# Changing a minibinder against Protein S100

The target is Protein S100 from Galeoidea.

Target sequence: MCSKLTDLETCMQTMMAVFHKYACKDKDDKVFTLSNPELKELLSKELSGFVKGAADAEAVNKIMKKLDHDKDGEVNFQEFVVMVSSICIQCNDLLMAHIKQRK

Starting binder sequence: SSKEDEKEMEKMAKKYEKKMKSLSKKEMKELLQKFMVEMMGFILMVMKRNGGDMKRASKLYDIVMKYAKKMKKMIKKKN

The two are predicted to dock like this:
């Protein structure tokens, strides 16, 4: 059966899939958050081209602090989506600024 | 129905799990990524068809995560 998801729904599909792949725990099924090591792995594997120092523990700790609104030391899906969206917006803003300036 | 959706997802998930056994560690990681994308797509399509029925979606999510755990363990054991 051909997929009936739109392009934006496909973006949602991939976003959810990536988050839950990295957040999946060996033991506790009720924890749906990214730990510090899981966030580091996600950033290094999925966003290394857009997150400077994704393999660097200190850089990842700074990102964790910015994302962790609940201050529980982990990143939930909402915080993850905010991070990805912020990167997307920044990339688009930089591109548009360069187009506006060129001759 | 919900039971039909669960049975179909279980069938698909078992095929992925069986395929894992014959793969290199790198190929297993790629297959796990494909599995997660396909299963989340299935869940989103069920939600779209049923007006956002969370009961069906939550049962499907449990199946996805059950198999995701098995696959991640297989990857950890591979040399």
């Amino acid at each position: 059966m051909c997929s009936k998801l739109t392009d934006l729904e496909t973006c949602m599909q991939t976003m959810m899939a990536v988050f839950h792949k990295y957040a999946c725990k060996d033991k506790d099924d009720k924890v749906f958050t990214l730990s510090n090591p899981e966030l580091k792995e996600l950033l290094s594997k999925e966003l290394s081209g857009f997150v400077k120092g994704a393999a660097d523990a200190e850089a990842v700790n700074k990102i964790m602090k910015k994302l962790d609104h609940d201050k529980d030391g982990e990143v939930n899906f909402q915080e993850f989506v905010v991070m990805v969206s912020s990167i997307c917006i920044q990339c688009n803003d930089l591109l548009m600024a360069h187009i506006k300036q060129r001759k | 129905s919900s039971k039909e959706d669960e049975k179909e997802m279980e069938k698909m998930a078992k095929k992925y799990e069986k395929k894992m056994k014959s793969l290199s560690k790198k190929e297993m990681k790629e297959l796990l990524q494909k599995f997660m994308v396909e299963m989340m797509g299935f869940i989103l399509m069920v939600m779209k068809r049923n007006g956002g029925d969370m009961k069906r979606a939550s049962k499907l999510y449990d199946i996805v995560m059950k198999y995701a755990k098995k696959m991640k363990k297989m990857i950890k054991k591979k040399n």

All structures and effects on binding described here are computed estimates, untested by experiment.

## Mutant 1

Would changing M to R at position 65 make the binder hold the target any differently from the starting design, our baseline?

Prediction: No, essentially no differently. M65 rests against target H20 and C24. R65 instead forms a salt bridge with target D29, hydrogen-bonds to the V31 backbone and touches F32. The trade appears even, and M65 stays.

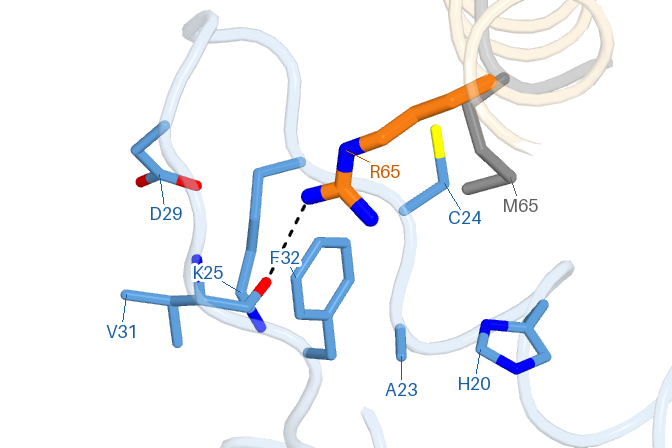
M to R at position 65, with the old side chain gray, the new one orange, and target residues including H20, D29 and F32 blue. Each close-up shows one of several predicted models, with close polar atoms joined by dashes; the text follows the consensus of the predictions, so the two can differ.

## Mutant 2

Are Y to M at position 61 and K to E at position 73 likely to hurt the interaction?

Prediction: Yes, they likely hurt it. Y61 hydrogen-bonds to target H20 and lies against H20 and F32, while binder K73 only grazes target D26. The mutant cannot be placed reliably. Losing the ring or bringing an acid near D26 could each be responsible.

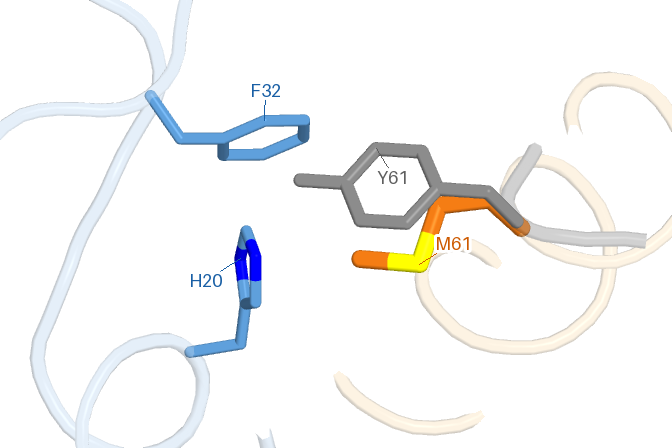
Y to M at position 61, beside target H20 and F32.

## Mutant 3

After M to E at position 36 and Y to H at position 61, does the binder bind more or less avidly?

Prediction: Less avidly, it seems. M36 contacts target A17, H20 and K21, and Y61 meets target H20 and F32. No dependable pose emerges, but a charge may suit the first site poorly, and a smaller ring may fall short at the second.

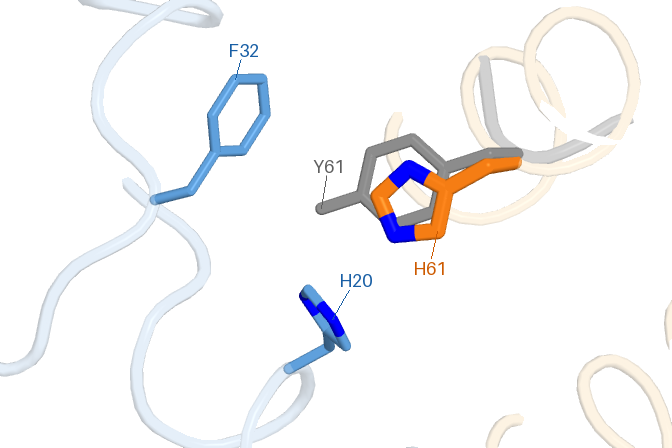
Y to H at position 61, overlaid on the baseline pose near target H20 and F32.

## Mutant 4

Do G to A at position 41, Y to H at position 61 and A to R at position 68 raise binding?

Prediction: They don't; they lower it. G41 lightly brushes target L5 and Q13, as A68 does target C24. Larger side chains might crowd these spots, and the tyrosine is again missing. With the mutant's placement uncertain, the cause stays open.

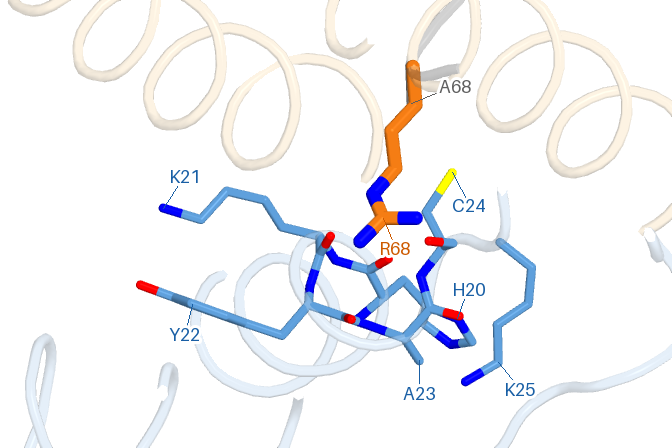
A to R at position 68, overlaid on the baseline pose near target H20 through K25.

## Mutant 5

How does the mutant with L to Y at position 32 bind compared with the baseline?

Prediction: It binds more weakly. Binder L32 leans on target K21. A bulkier ring may fit poorly there, though there is no trustworthy pose to confirm this.

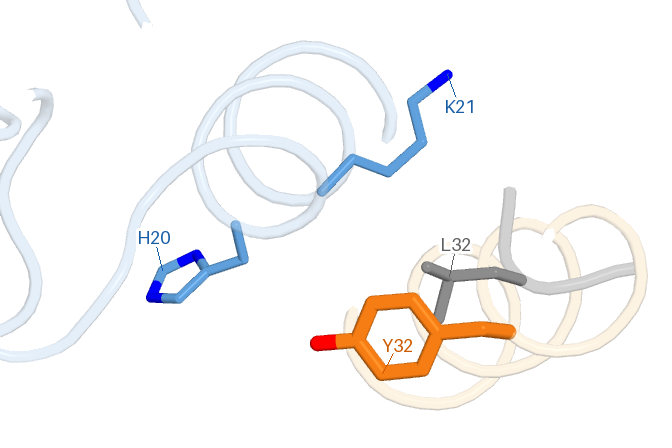
L to Y at position 32, near target H20 and K21.

## Mutant 6

Would M to W at position 40 make any difference to binding?

Prediction: Yes, the mutant binds more strongly and becomes the baseline. W40 touches the same target residues as M40 did: M16, A17 and H20. Its broad ring plausibly covers this helical surface more fully. The gain comes even though binder M36 loses contact with target A17, and binder Y61 with target H20.

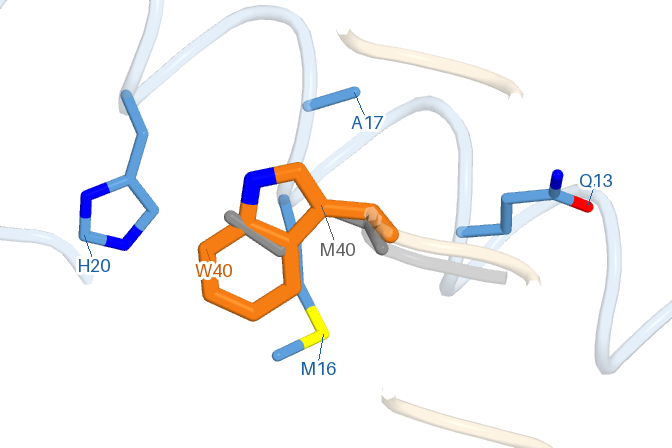
M to W at position 40, with target Q13, M16, A17 and H20.

## Mutant 7

Should we expect L to S at position 44 and K to Y at position 73 to harm the interaction?

Prediction: Yes, they probably do. L44 nestles against target M12, Q13 and M16, whereas K73 now has no lasting contact. The mutant's pose is unresolved. Lost hydrophobic packing at position 44 is the likelier cause, although neither change is tested alone.

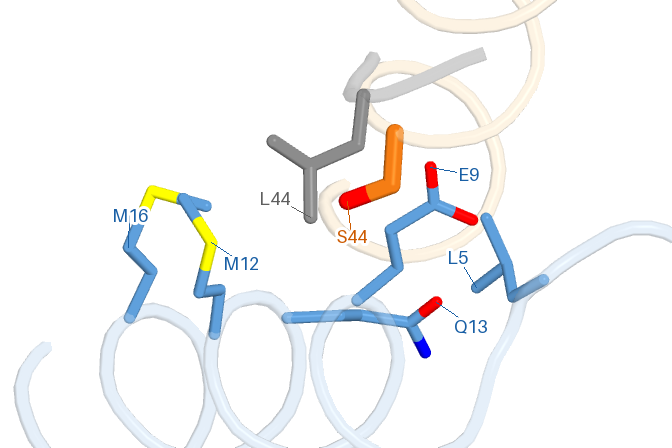
L to S at position 44, with target L5, E9, M12, Q13 and M16.

## Mutant 8

Following W to V at position 40, is the target bound more or less avidly?

Prediction: Far less avidly, it appears. No convincing bound arrangement is found. Short, branched valine probably cannot span target M16, A17 and H20 as tryptophan does, and it is also less favorable in a helix. W40 stays.

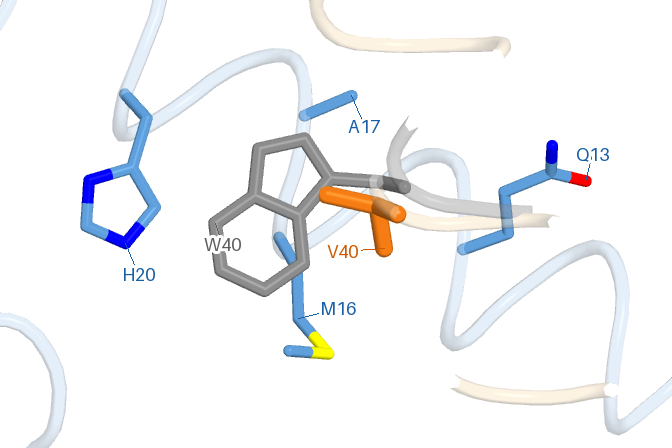
W to V at position 40, with target Q13, M16, A17 and H20.

## Mutant 9

With W40 in place, does M to R at position 65 raise binding?

Prediction: It doesn't; binding is about flat. Arginine gives up methionine's contact with target H20, keeps C24, touches D29 and hydrogen-bonds to the K25 and D28 backbones. Binder K69 also gains packing and a backbone hydrogen bond at target D26. The cost of drawing polar groups out of water may offset these bonds, and the baseline stands.

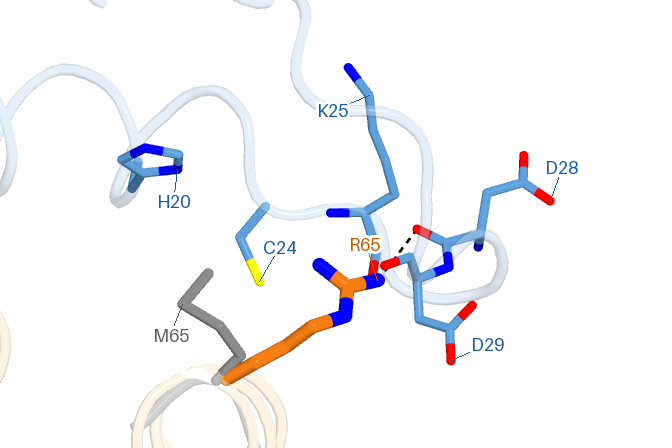
M to R at position 65, with target H20, C24, K25, D28 and D29.

## Mutant 10

How does binding compare with the baseline after Q to L at position 33 and K to P at position 69?

Prediction: It is weaker. Leucine cannot make Q33's hydrogen bond to target K21, nor proline K69's salt bridge to target D29. Proline may also distort the binder's third helix. The mutant has no reliable pose, and these effects cannot be separated.

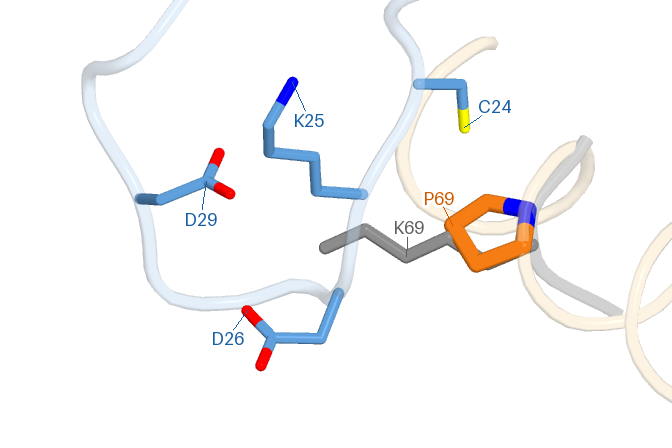
K to P at position 69, near target C24, K25, D26 and D29.

## Mutant 11

Would M to R at position 65 together with K to L at position 69 alter binding?

Prediction: Yes, it becomes far stronger, and both changes enter the baseline. R65 leaves target H20 and C24 to touch D29 and hydrogen-bond to the K25 and D26 backbones. Position 69 trades its salt bridge with target D29 for packing along C24, K25 and D26, while binder K76 loses its bridge to target D26.

Arginine alone is neutral in mutant 9, so leucine makes the difference, at least alongside R65. It may fit the target loop more snugly, or relieve repulsion between neighboring positive charges on the binder.

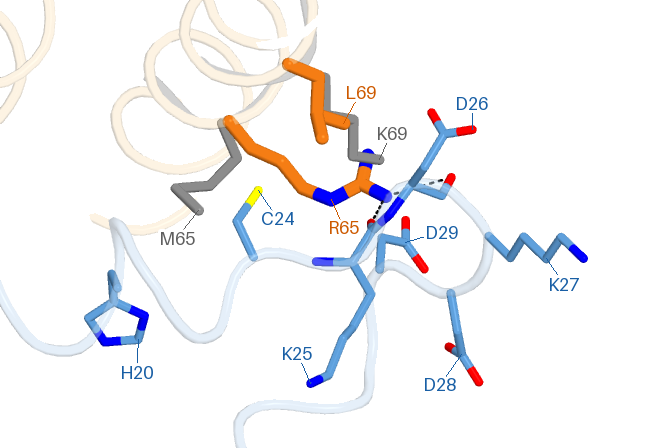
M to R at position 65 and K to L at position 69, with target H20 and C24 through D29.

## Mutant 12

Is the interaction likely to suffer from K to E at position 15 and V to N at position 37?

Prediction: Yes, it likely suffers. Position 15 has no regular target contact before or after. N37 keeps valine's backbone hydrogen bond to target Q13 but loses the packing against it. That loss or an effect of E15 within the binder could be responsible, and neither change is kept.

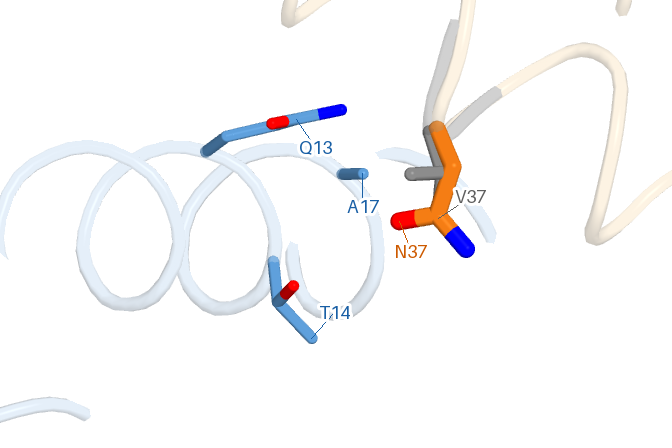
V to N at position 37, near target Q13, T14 and A17.

## Mutant 13

After S to G at position 22, does the binder bind more or less avidly?

Prediction: Less avidly, it seems. Neither residue steadily touches the target, so contacts do not explain this. Glycine's flexibility might loosen the binder's first helix.

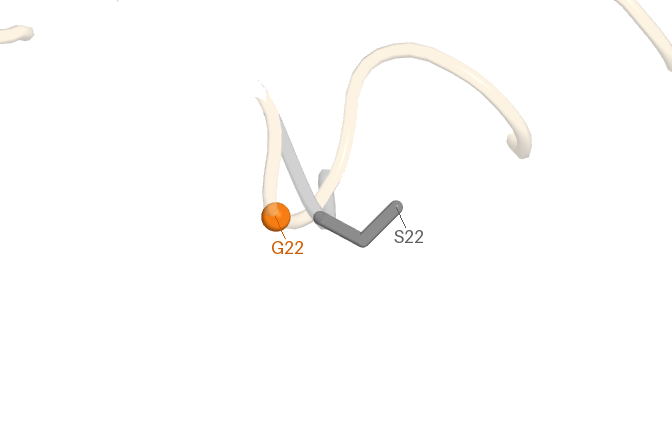
S to G at position 22, with no target residue near enough to show.

## Mutant 14

Do W to Y at position 40 and Y to F at position 61 increase binding?

Prediction: They don't; they lower it sharply. Y40 still meets target M16, A17 and H20, and F61 keeps target F32 while adding H20. Binder R65 loses its hydrogen bond to the target D26 backbone. These modest shifts hardly explain so large a drop. A smaller ring at position 40 may cover less surface, but either change could contribute.

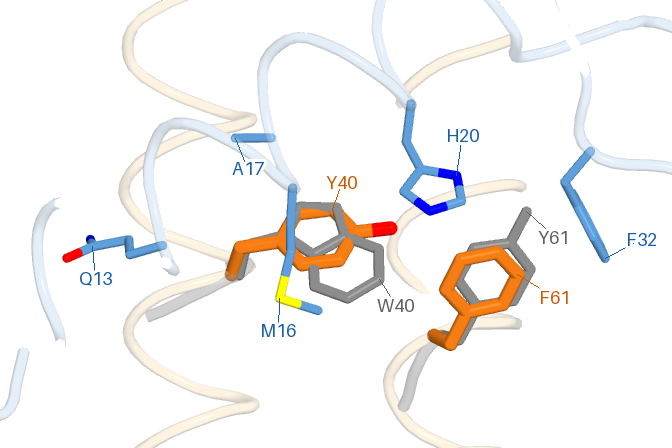
W to Y at position 40 and Y to F at position 61, with target Q13, M16, A17, H20 and F32.

## Mutant 15

How does a mutant with L to N at position 44 and L to A at position 69 compare with the baseline?

Prediction: It binds much more weakly. L44 covers target M12, Q13 and M16, and L69 lines target C24 through D26. The mutant settles into no clear pose. Polar asparagine and tiny alanine presumably weaken two separate packing sites at once.

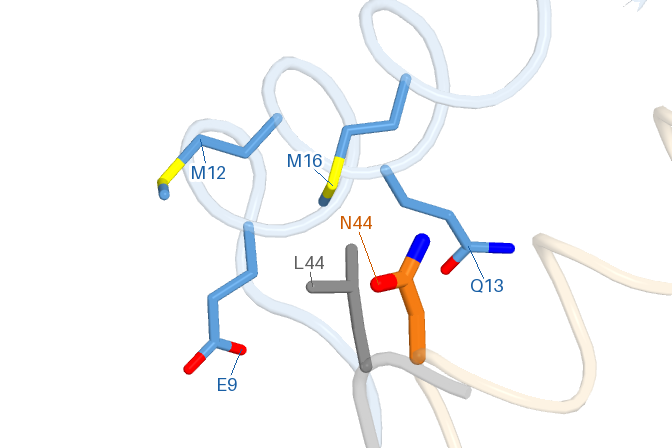
L to N at position 44, with target E9, M12, Q13 and M16.

## Mutant 16

Would V to N at position 37, V to F at position 64 and M to N at position 71 leave binding any different?

Prediction: Yes, it is stronger, and all three changes join the baseline. V64 has no consistent target contact, but F64 reaches target H20 and F32. N37 again keeps only the backbone bond to target Q13, and position 71 stays out of steady contact.

Nearby, binder Y61 gains a hydrogen bond to the target K30 backbone. Binder R65 shifts its backbone bonding from target K25 and D26 to D29, and touches F32. Binder K29 also no longer sits close to the like-charged target K45. The new aromatic packing is a plausible source of the gain, but no mutant isolates it.

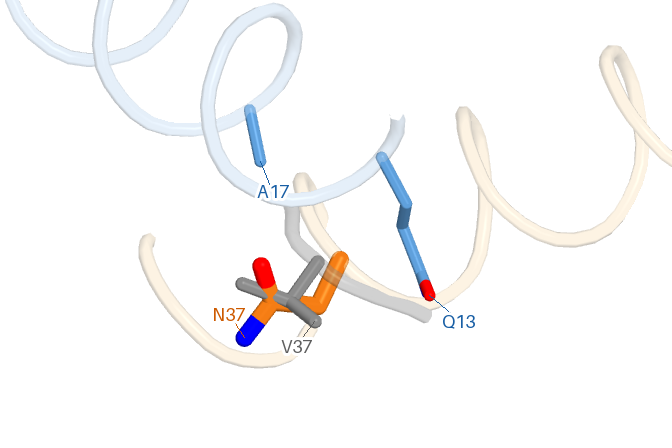
V to N at position 37, beside target Q13 and A17.

## Mutant 17

Is L to R at position 44 likely to hurt the interaction?

Prediction: Yes, it likely hurts it badly. No credible pose is obtained. Although acidic target E9 is nearby, leucine sits against target M12, Q13 and M16, a largely nonpolar patch that probably accommodates a charge poorly.

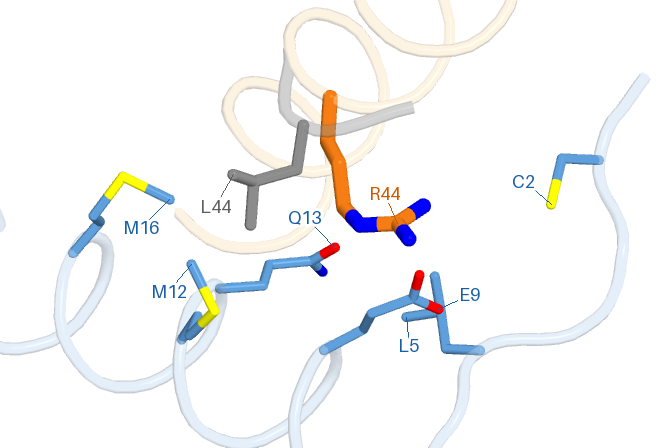
L to R at position 44, with target residues including E9, M12, Q13 and M16.

## Mutant 18

With F to Y at position 64, is binding more or less avid?

Prediction: Less avid, apparently. F64 packs against target H20 and F32, but Y64 only skims them, and binder K72 loses a hydrogen bond to the target K21 backbone. The added hydroxyl may be hard to bury and so displace the ring. F64 stays.

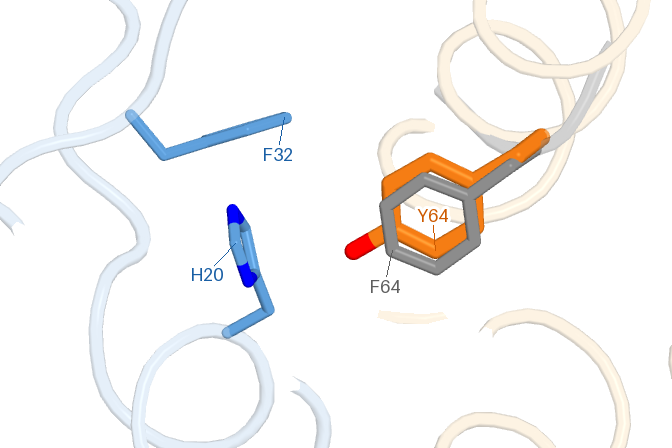
F to Y at position 64, beside target H20 and F32.

## What this target wants from a binder

The best design is mutant 16, predicted to bind far better than the start, with a confidently modelled interface. It carries the new residues N37, W40, F64, R65, L69 and N71.

Final binder sequence: SSKEDEKEMEKMAKKYEKKMKSLSKKEMKELLQKFMNEMWGFILMVMKRNGGDMKRASKLYDIFRKYALKNKKMIKKKN

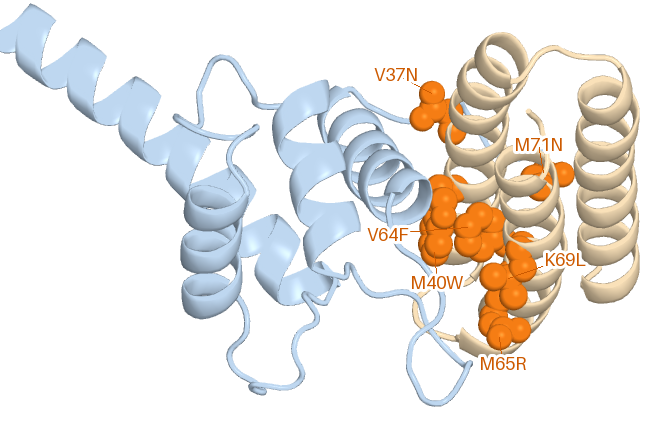
The final complex, with the target pale blue, the binder pale orange, and side chains that differ from the start as orange spheres.

On the binder's second helix, the predictions favor hydrophobic bulk: tryptophan at position 40 against target M16 and H20, and leucine at position 44 against target M12, Q13 and M16. Around them, binder M36 covers target A17, H20 and K21, binder Q33 hydrogen-bonds to target K21, and binder K48 pairs with target E9.

On the third helix, they favor a nonpolar ring at position 64, against target H20 and F32, and arginine at position 65 combined with leucine at position 69. In the final model, both R65 and L69 touch target F32, and R65 forms a salt bridge with target D29. Binder Y61 and K72 add hydrogen bonds to the target backbone.

The predictions argue against smaller residues at position 40, polar or charged ones at 44, tyrosine at 32 or 64, and glycine at 22. Proline at 69 and replacements for Y61 also fare poorly, though they are seen only alongside other changes. Overall, the models favor well-fitted nonpolar packing over simply adding polar contacts.